User: Which surface of this VRR-NUC domain-containing protein does the minibinder cover?

Target: MANKALPVPTEAQEQTTLFEWARLQRGKYPEIDLLFHVPNGGSRNRVEAARLQAQGVKSGVPDLCLPVPRGRFHGLYIELKRRRGGRIEPEQTAWLEELIKQGYSVAICRGWEAAAEIILRYLEGKNDGEKTSGSF

Starting binder: KLKKFAKKLRDFLANNDDGDLYAFLDDDDDDDDDDDSDEFTIKGSENVDKFKLIDRFLSKNFFDFLDKLDLDYALFINPDGFYIKFTDYQ

A model of the two together, with the target as the first chain:
């Protein structure tokens, strides 16, 4: 009898697990404490949404920001999605395109483990092809 | 196994590309080191405007294709490069 598939974690669950993981990395990568969640969504009534928009909340901004420069890149933004489901919306991709144009690294990650690996690659400076093939 | 996905990705991009986009496995010279198969890199030629390539990779059609593979993935992009890593975390 095949085991019943476990429920796919929600995006919020993936994000919670990622931040738990990030706290464990502080010994090796102290700057990971700068990773933060950009609150940019959620169901709200129209009055509250208008107030937050007037205060600068913008839709489509990536969920996570690591404002730590590495090499020529100003930082890393991550759009974190659940492993299955969840659509990547045009406002999200428009933000990612502009962030790349402004000199950031960006990522779209399904699942917290994929995001964790991207963060480590970024902090270790492996942002532009880790091969050093040495063609000299 | 992921080499077959890299070929499918290259074929998908060729059918939807209107220019100078080419998908390569990163300098896979076909030695016996094909077993690191959970990631590959896509690059344009030196002459290609990388920002034009970015809008191809940030499209609904591309995400729909990736999601059909039923794998976890990370898509990483910056002005210097682009890569995708696939993982099956079960």
């Amino acid at each position: 009898m095949a085991n019943k598939a476990l429920p796919v974690p929600t995006e919020a669950q993936e994000q919670t697990t990622l931040f738990e993981w990030a706290r464990l990395q502080r010994g090796k990568y102290p700057e990971i404490d700068l990773l933060f969640h950009v609150p940019n969504g959620g169901s709200r009534n129209r009055v509250e949404a208008a107030r937050l928009q007037a205060q600068g909340v913008k839709s489509g901004v990536p969920d996570l920001c690591l404002p730590v420069p590495r090499g020529r890149f100003h930082g890393l933004y991550i759009e974190l999605k659940r492993r299955r489901g969840g659509r990547i919306e045009p406002e999200q991709t428009a933000w990612l395109e502009e962030l790349i144009k402004q000199g950031y690294s960006v990522a779209i990650c399904r699942g917290w483990e994929a995001a964790a690996e991207i963060i480590l690659r970024y902090l270790e400076g492996k942002n532009d092809g880790e091969k050093t093939s040495g063609s000299f | 196994k992921l080499k077959k996905f890299a070929k499918k990705l290259r074929d998908f991009l060729a059918n939807n590309d209107d220019g100078d986009l080419y998908a390569f496995l990163d300098d896979d010279d076909d030695d016996d080191d094909d077993d690191d198969s959970d990631e590959f890199t896509i690059k344009g030629s030196e002459n290609v405007d990388k920002f034009k390539l970015i809008d191809r990779f940030l499209s609904k059609n591309f995400f729909d294709f990736l999601d059909k593979l039923d794998l976890d993935y990370a898509l990483f992009i910056n002005p210097d490069g682009f890569y995708i890593k696939f993982t099956d975390y079960q």

Advisor: It covers an exposed strand edge and the helices and loops around it. The binder's second strand pairs with the target's backbone at Val106, Ile108 and Arg110. On one side lie the target's Leu96 and Ile100, on the other Ile118 and Arg121, with Arg83 and Arg84 in a nearby loop. All structures and binding changes here are computed, not measured.

User: With glutamate in place of Asp70 and phenylalanine in place of Tyr83, does the binder hold more tightly?

Advisor: No, predicted binding is essentially unchanged. Glu70 loses aspartate's salt bridge and hydrogen bond to the target's Arg84, while Phe83 still rests against its Ile118 and Arg121 and adds Gly129. The starting design remains the parent.

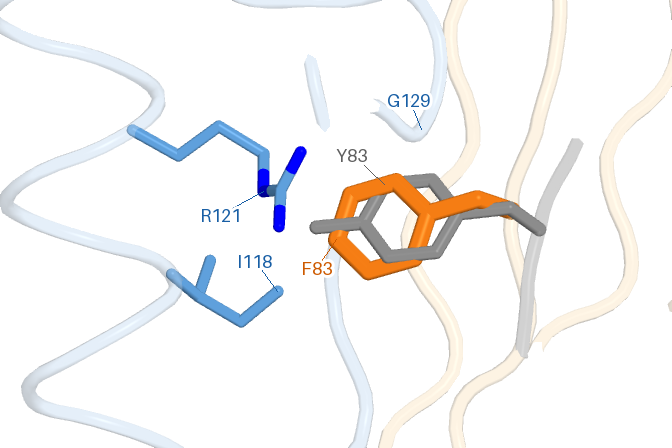
Phenylalanine in place of Tyr83 near the target's Ile118, Arg121 and Gly129, with the old side chain gray, the new one orange and target residues blue. Throughout, dashed lines are the polar contacts of just the one model drawn; the text counts only contacts that most of the models share.

User: Describe how a variant with glycine in place of Asp27 binds.

Advisor: It is predicted to bind much as the parent does. Neither residue at this loop position makes lasting contact with the target.

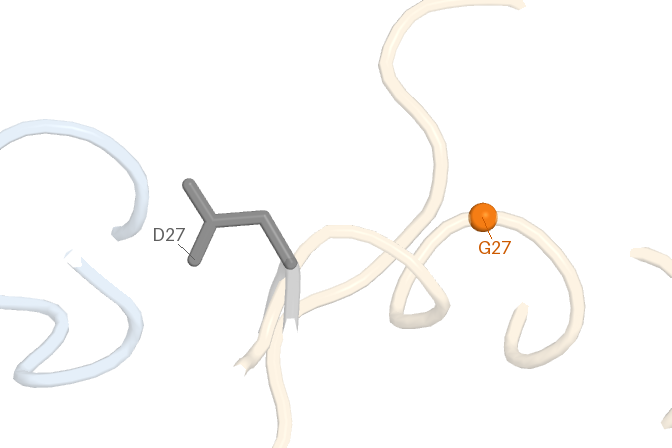
Glycine in place of Asp27, with the old binder overlaid on the new pose and no target residue close enough to draw.

User: Suppose it had glutamate in place of Phe76 and valine in place of Thr87. Would it be a poorer binder?

Advisor: No, a better one in the prediction, and this becomes the parent. Phe76, on the pairing strand, lay against the target's Leu76, Ser105, Ile118 and Asn127. In a shifted pose, Glu76 forms a salt bridge with the target's Arg121 and a hydrogen bond with Asn127, whose polar groups plausibly suit a carboxylate. Position 87 makes no steady contact either way, but this pair alone cannot assign the credit.

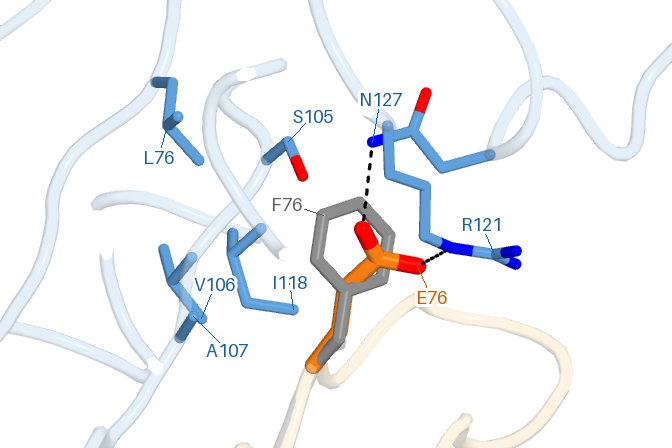
Glutamate in place of Phe76 among the target's Leu76, Ser105, Ile118, Arg121 and Asn127.

User: Does arginine in place of Asn78 tighten binding over this parent?

Advisor: No, computed binding stays about level. Asn78 only grazed the target. Arg78 gains a hydrogen bond to the backbone of the target's Asn127 but brings positive charge near Arg121, and the binder's Glu76 loses its salt bridge. These effects may cancel.

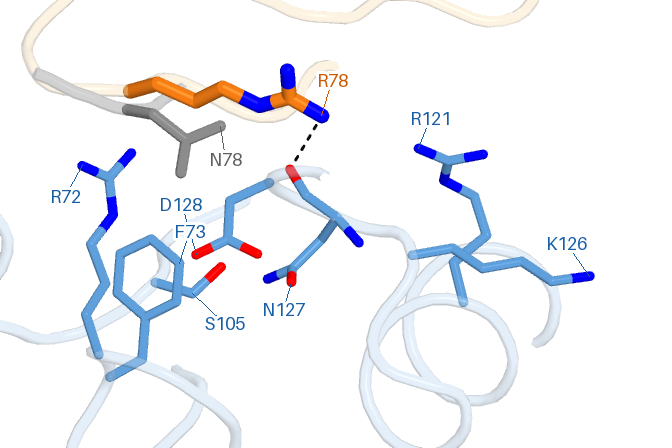
Arginine in place of Asn78 near the target's Phe73, Arg121 and Asn127.

User: How does a variant with glutamate in place of Asp55 and proline in place of Glu76 compare?

Advisor: It is predicted to bind more weakly and is dropped. Glu55, in a helix, touches the target's Glu97, with the like charges still close. Pro76 touches the target's Ile118 but gives up the bonds to Arg121 and Asn127. Proline also suits strands poorly, though either edit could be responsible.

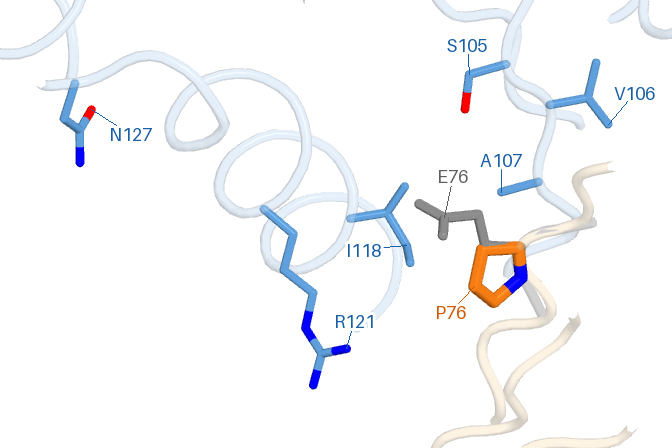
Proline in place of Glu76 near the target's Ile118, Arg121 and Asn127.

User: Would tryptophan in place of Leu71 and glutamine in place of Asp72 make a poorer binder?

Advisor: No, it is expected to be about as good. Leu71 brushed the target's Arg84, and Trp71 finds no steady partner. Gln72 stays against the target's Arg83, losing salt bridges to Arg83 and Arg84 but also a possible repulsion from Glu113.

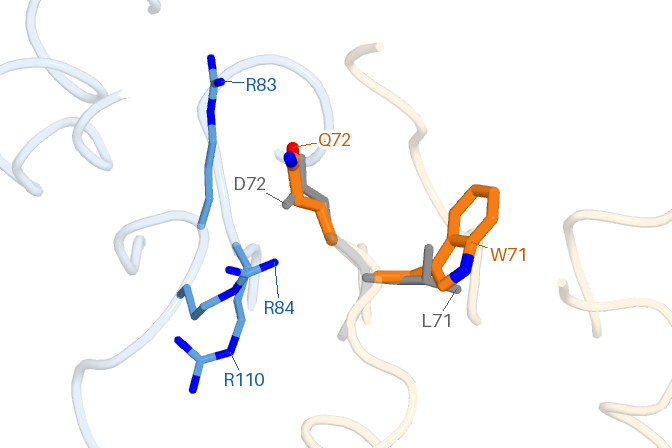
Tryptophan in place of Leu71 and glutamine in place of Asp72 near the target's Arg83, Arg84 and Arg110.

User: Does glutamate in place of Asp70, on its own, bind more tightly?

Advisor: No, modelled binding hardly moves. The backbone hydrogen bond to the target's Arg84 survives and the salt bridge goes, suggesting that this bridge contributes little.

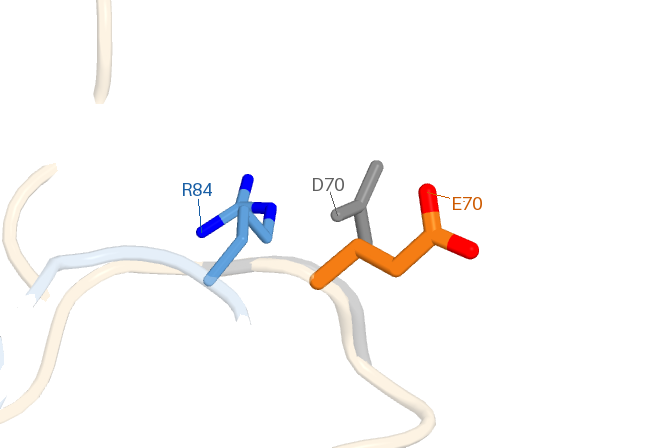
Glutamate in place of Asp70 beside the target's Arg84.

User: Describe the variant with tyrosine in place of Lys85.

Advisor: Its predicted binding is weaker than the parent's. Lys85, on the third strand, lay against the target's Glu117. Tyr85 instead reaches the target's Ile118, Arg121 and Asn127, and the pose shifts. The binder's Tyr83 loses its packing and Glu76 its salt bridge, so the new ring probably displaces useful neighbours.

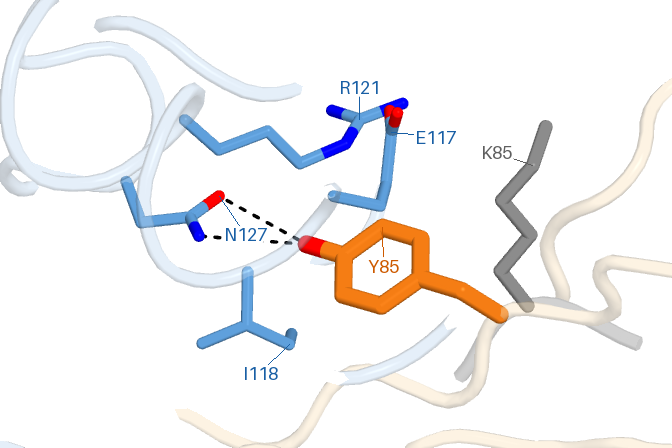
Tyrosine in place of Lys85 near the target's Glu117, Ile118, Arg121 and Asn127.

User: Suppose histidine were in place of Tyr73. Would binding suffer?

Advisor: No, it is computed to be about the same. His73 keeps the backbone pairing and packing with the target's Arg110, losing an additional hydrogen bond to it that seems dispensable.

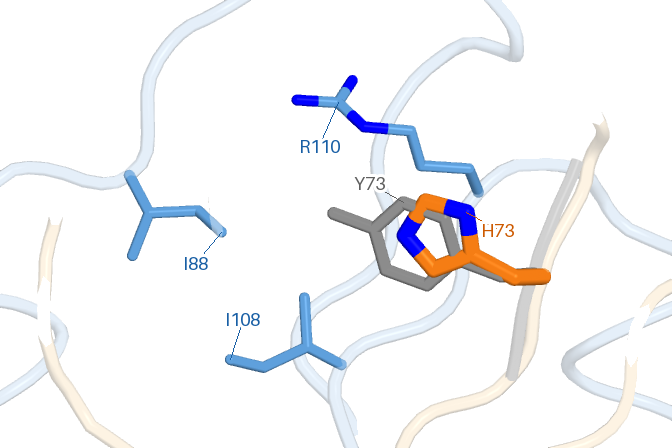
Histidine in place of Tyr73 near the target's Ile88, Ile108 and Arg110.

User: Is binding tighter with phenylalanine in place of Glu76?

Advisor: No, it is predicted to be far weaker. The ring regains its contacts with the target's Leu76, Ser105, Ile118 and Asn127, but cannot bond to Arg121 or Asn127 as glutamate does. Since the binder's Val87 is still present, this points to Glu76 as the source of the earlier gain.

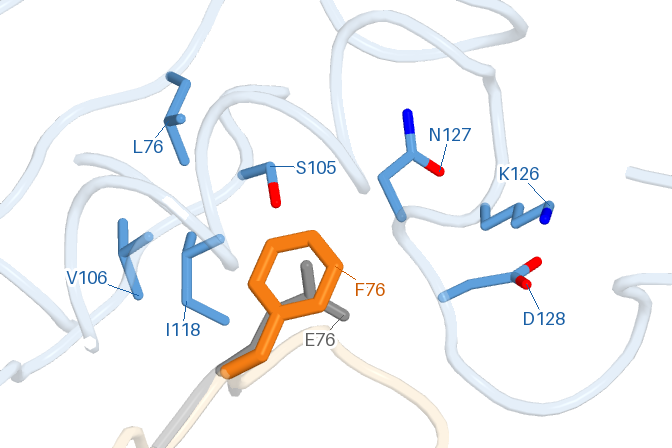
Phenylalanine in place of Glu76 near the target's Leu76, Ser105, Ile118 and Asn127.

User: How does binding compare with asparagine in place of Asp70 and aspartate in place of Tyr89?

Advisor: It roughly matches the parent in the model. Asn70 only skims the target's Arg84, and Asp89 loses tyrosine's packing against Arg83 and Arg84. Both loop positions appear tolerant.

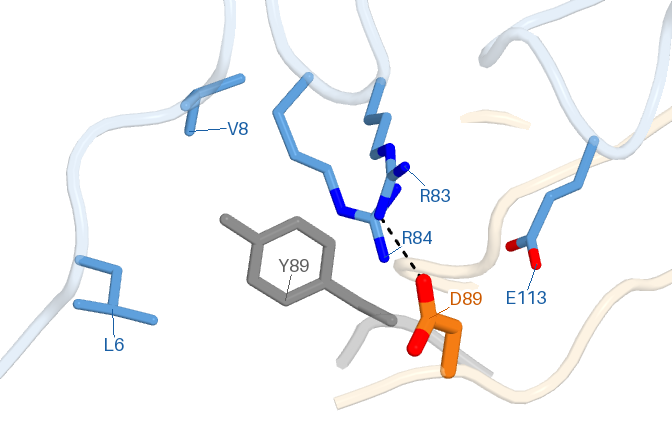
Aspartate in place of Tyr89 near the target's Arg83, Arg84 and Glu113.

User: Would phenylalanine in place of Glu76, together with glutamine in place of Asn78, give a poorer binder?

Advisor: Yes, the prediction is for a poorer one. Gln78 touches the target's Phe73 and hydrogen bonds to the backbone of Asn127, but Phe76 again trades polar bonds for packing. The binder's Asp80 also loses its salt bridge to the target's Arg72. The parent keeps Glu76.

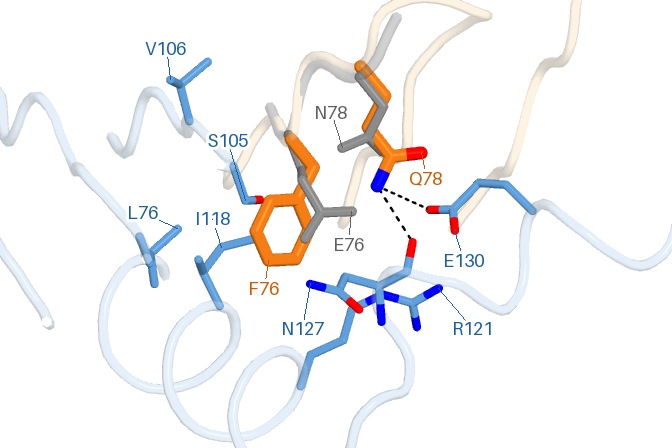
Phenylalanine in place of Glu76 and glutamine in place of Asn78 near the target's Leu76, Ile118, Arg121 and Asn127.

User: Does threonine in place of Ile54 strengthen binding?

Advisor: No, predicted binding is practically the same. The smaller residue on this helix still meets the target's Ile100, and the binder's Phe51 now joins it, perhaps compensating.

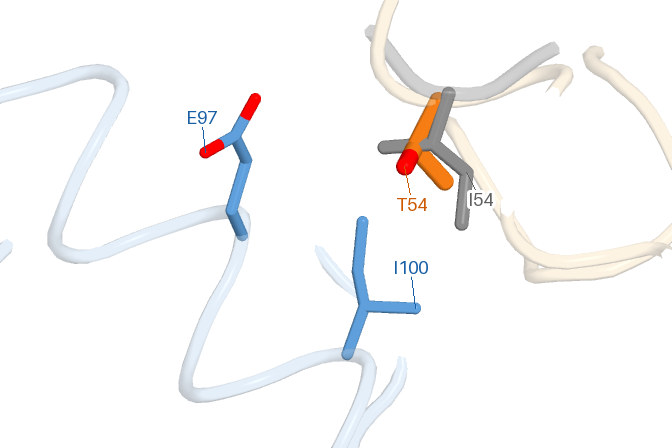
Threonine in place of Ile54 near the target's Glu97 and Ile100.

User: Describe how the variant with glycine in place of Leu58 binds.

Advisor: It is predicted to bind more tightly and becomes the parent. Leu58, in the same helix, pressed against the target's Leu96 and Glu97. Gly58 instead makes a backbone hydrogen bond with the target's Ile88. The pose shifts, bringing the binder's Ile54 onto the target's Thr93 and moving the binder's Asp55 away from the target's Glu97. Removing the side chain probably lets the backbones approach.

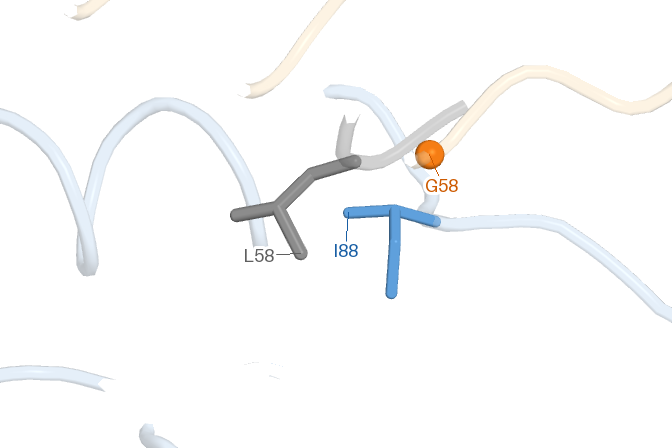
Glycine in place of Leu58 near the target's Ile88, with the old binder overlaid on the new pose.

User: Suppose this parent had phenylalanine in place of Tyr83. Would it bind less well?

Advisor: No, about as well, by the prediction. Both rings lie on the target's Ile118 and Arg121, so the hydroxyl seems unnecessary.

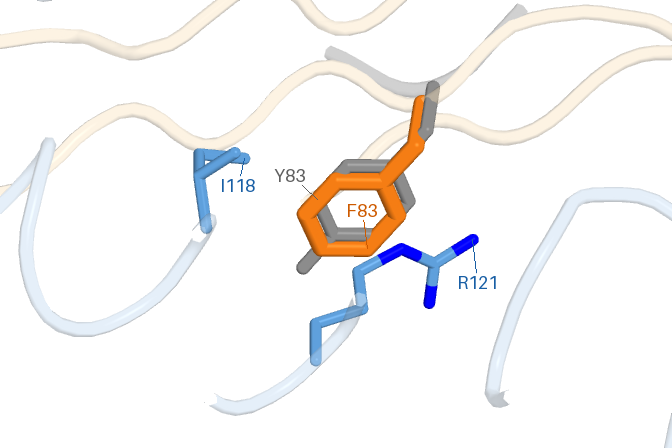
Phenylalanine in place of Tyr83 against the target's Ile118 and Arg121.

User: Do methionine in place of Tyr73 and arginine in place of Asn78 tighten binding?

Advisor: No, computed binding is little changed. Met73 loses packing against the target's Ile108 and Arg110 but preserves the backbone pairing. Arg78 still touches the target's Phe73, and its hydrogen bond goes to the backbone of Lys126 rather than Asn127.

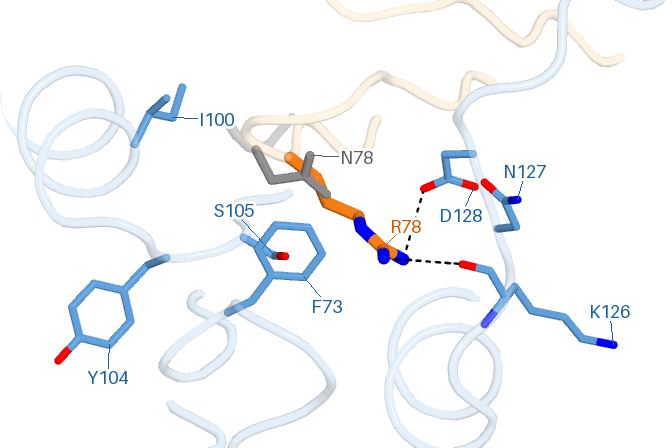
Arginine in place of Asn78 near the target's Phe73, Lys126 and Asn127.

User: How does the variant with leucine in place of Phe82 compare?

Advisor: Its predicted binding is far weaker, and the model cannot place it reliably on the target. Phe82, on the third strand, only grazed the target's Gly129, so contacts do not explain this. The ring may support the binder's own fold.

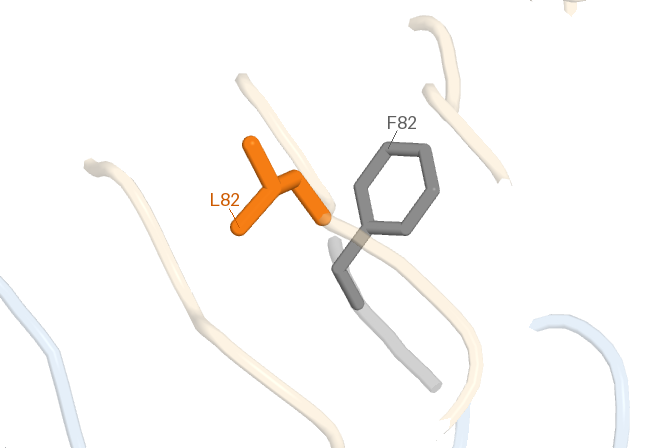
Leucine in place of Phe82, with no target residue close enough to draw.

User: Would tyrosine in place of Ser37 make a poorer binder?

Advisor: No, it is expected to do about as well. Neither side chain at this loop position settles against the target.

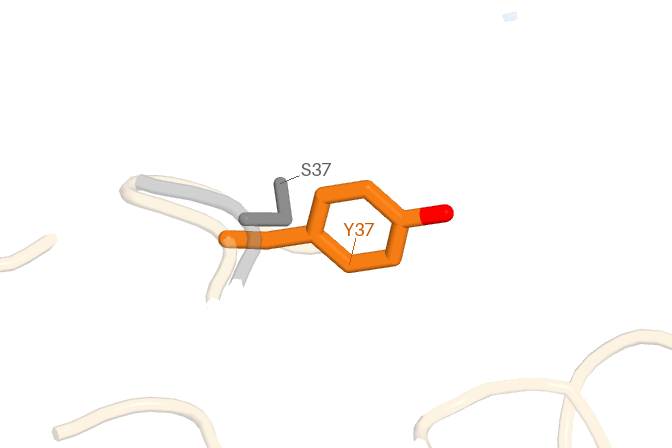
Tyrosine in place of Ser37, with no target residue near enough to show.

User: Which design is best overall, and what does this target want?

Advisor: The best carries glycine in place of Leu58, glutamate in place of Phe76 and valine in place of Thr87. It is predicted to bind far better than the start, with a confidently modelled interface.

Final binder: KLKKFAKKLRDFLANNDDGDLYAFLDDDDDDDDDDDSDEFTIKGSENVDKFKLIDRFGSKNFFDFLDKLDLDYALEINPDGFYIKFVDYQ

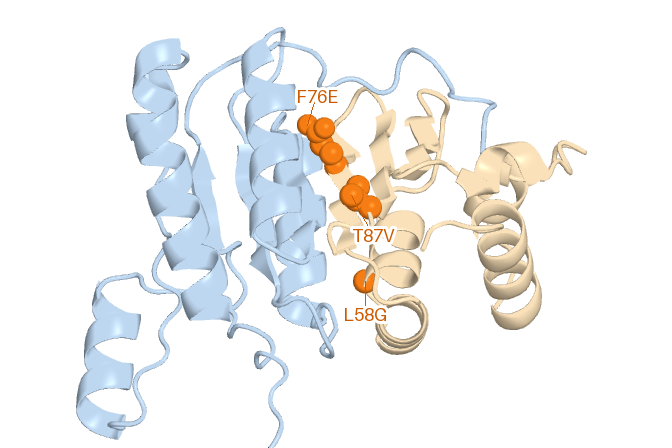
The whole final complex, with the target pale blue, the binder pale orange and side chains that differ from the start as orange spheres.

The predictions favor backbone pairing from binder positions 73, 75 and 77 to the target's Arg110, Ile108 and Val106, with some freedom of side chain at 73. At binder position 76 they favor glutamate, which in the final design bonds to the target's Arg121 and Ser105. At 58 they favor glycine, whose backbone reaches the target's Ile88. Either tyrosine or phenylalanine at 83 covers the target's Ile118 and Arg121, while individual salt bridges from binder positions 70 and 72 appear optional.

They argue against phenylalanine and probably proline at binder position 76, tyrosine in place of Lys85, and leucine in place of Phe82, even though that ring hardly meets the target.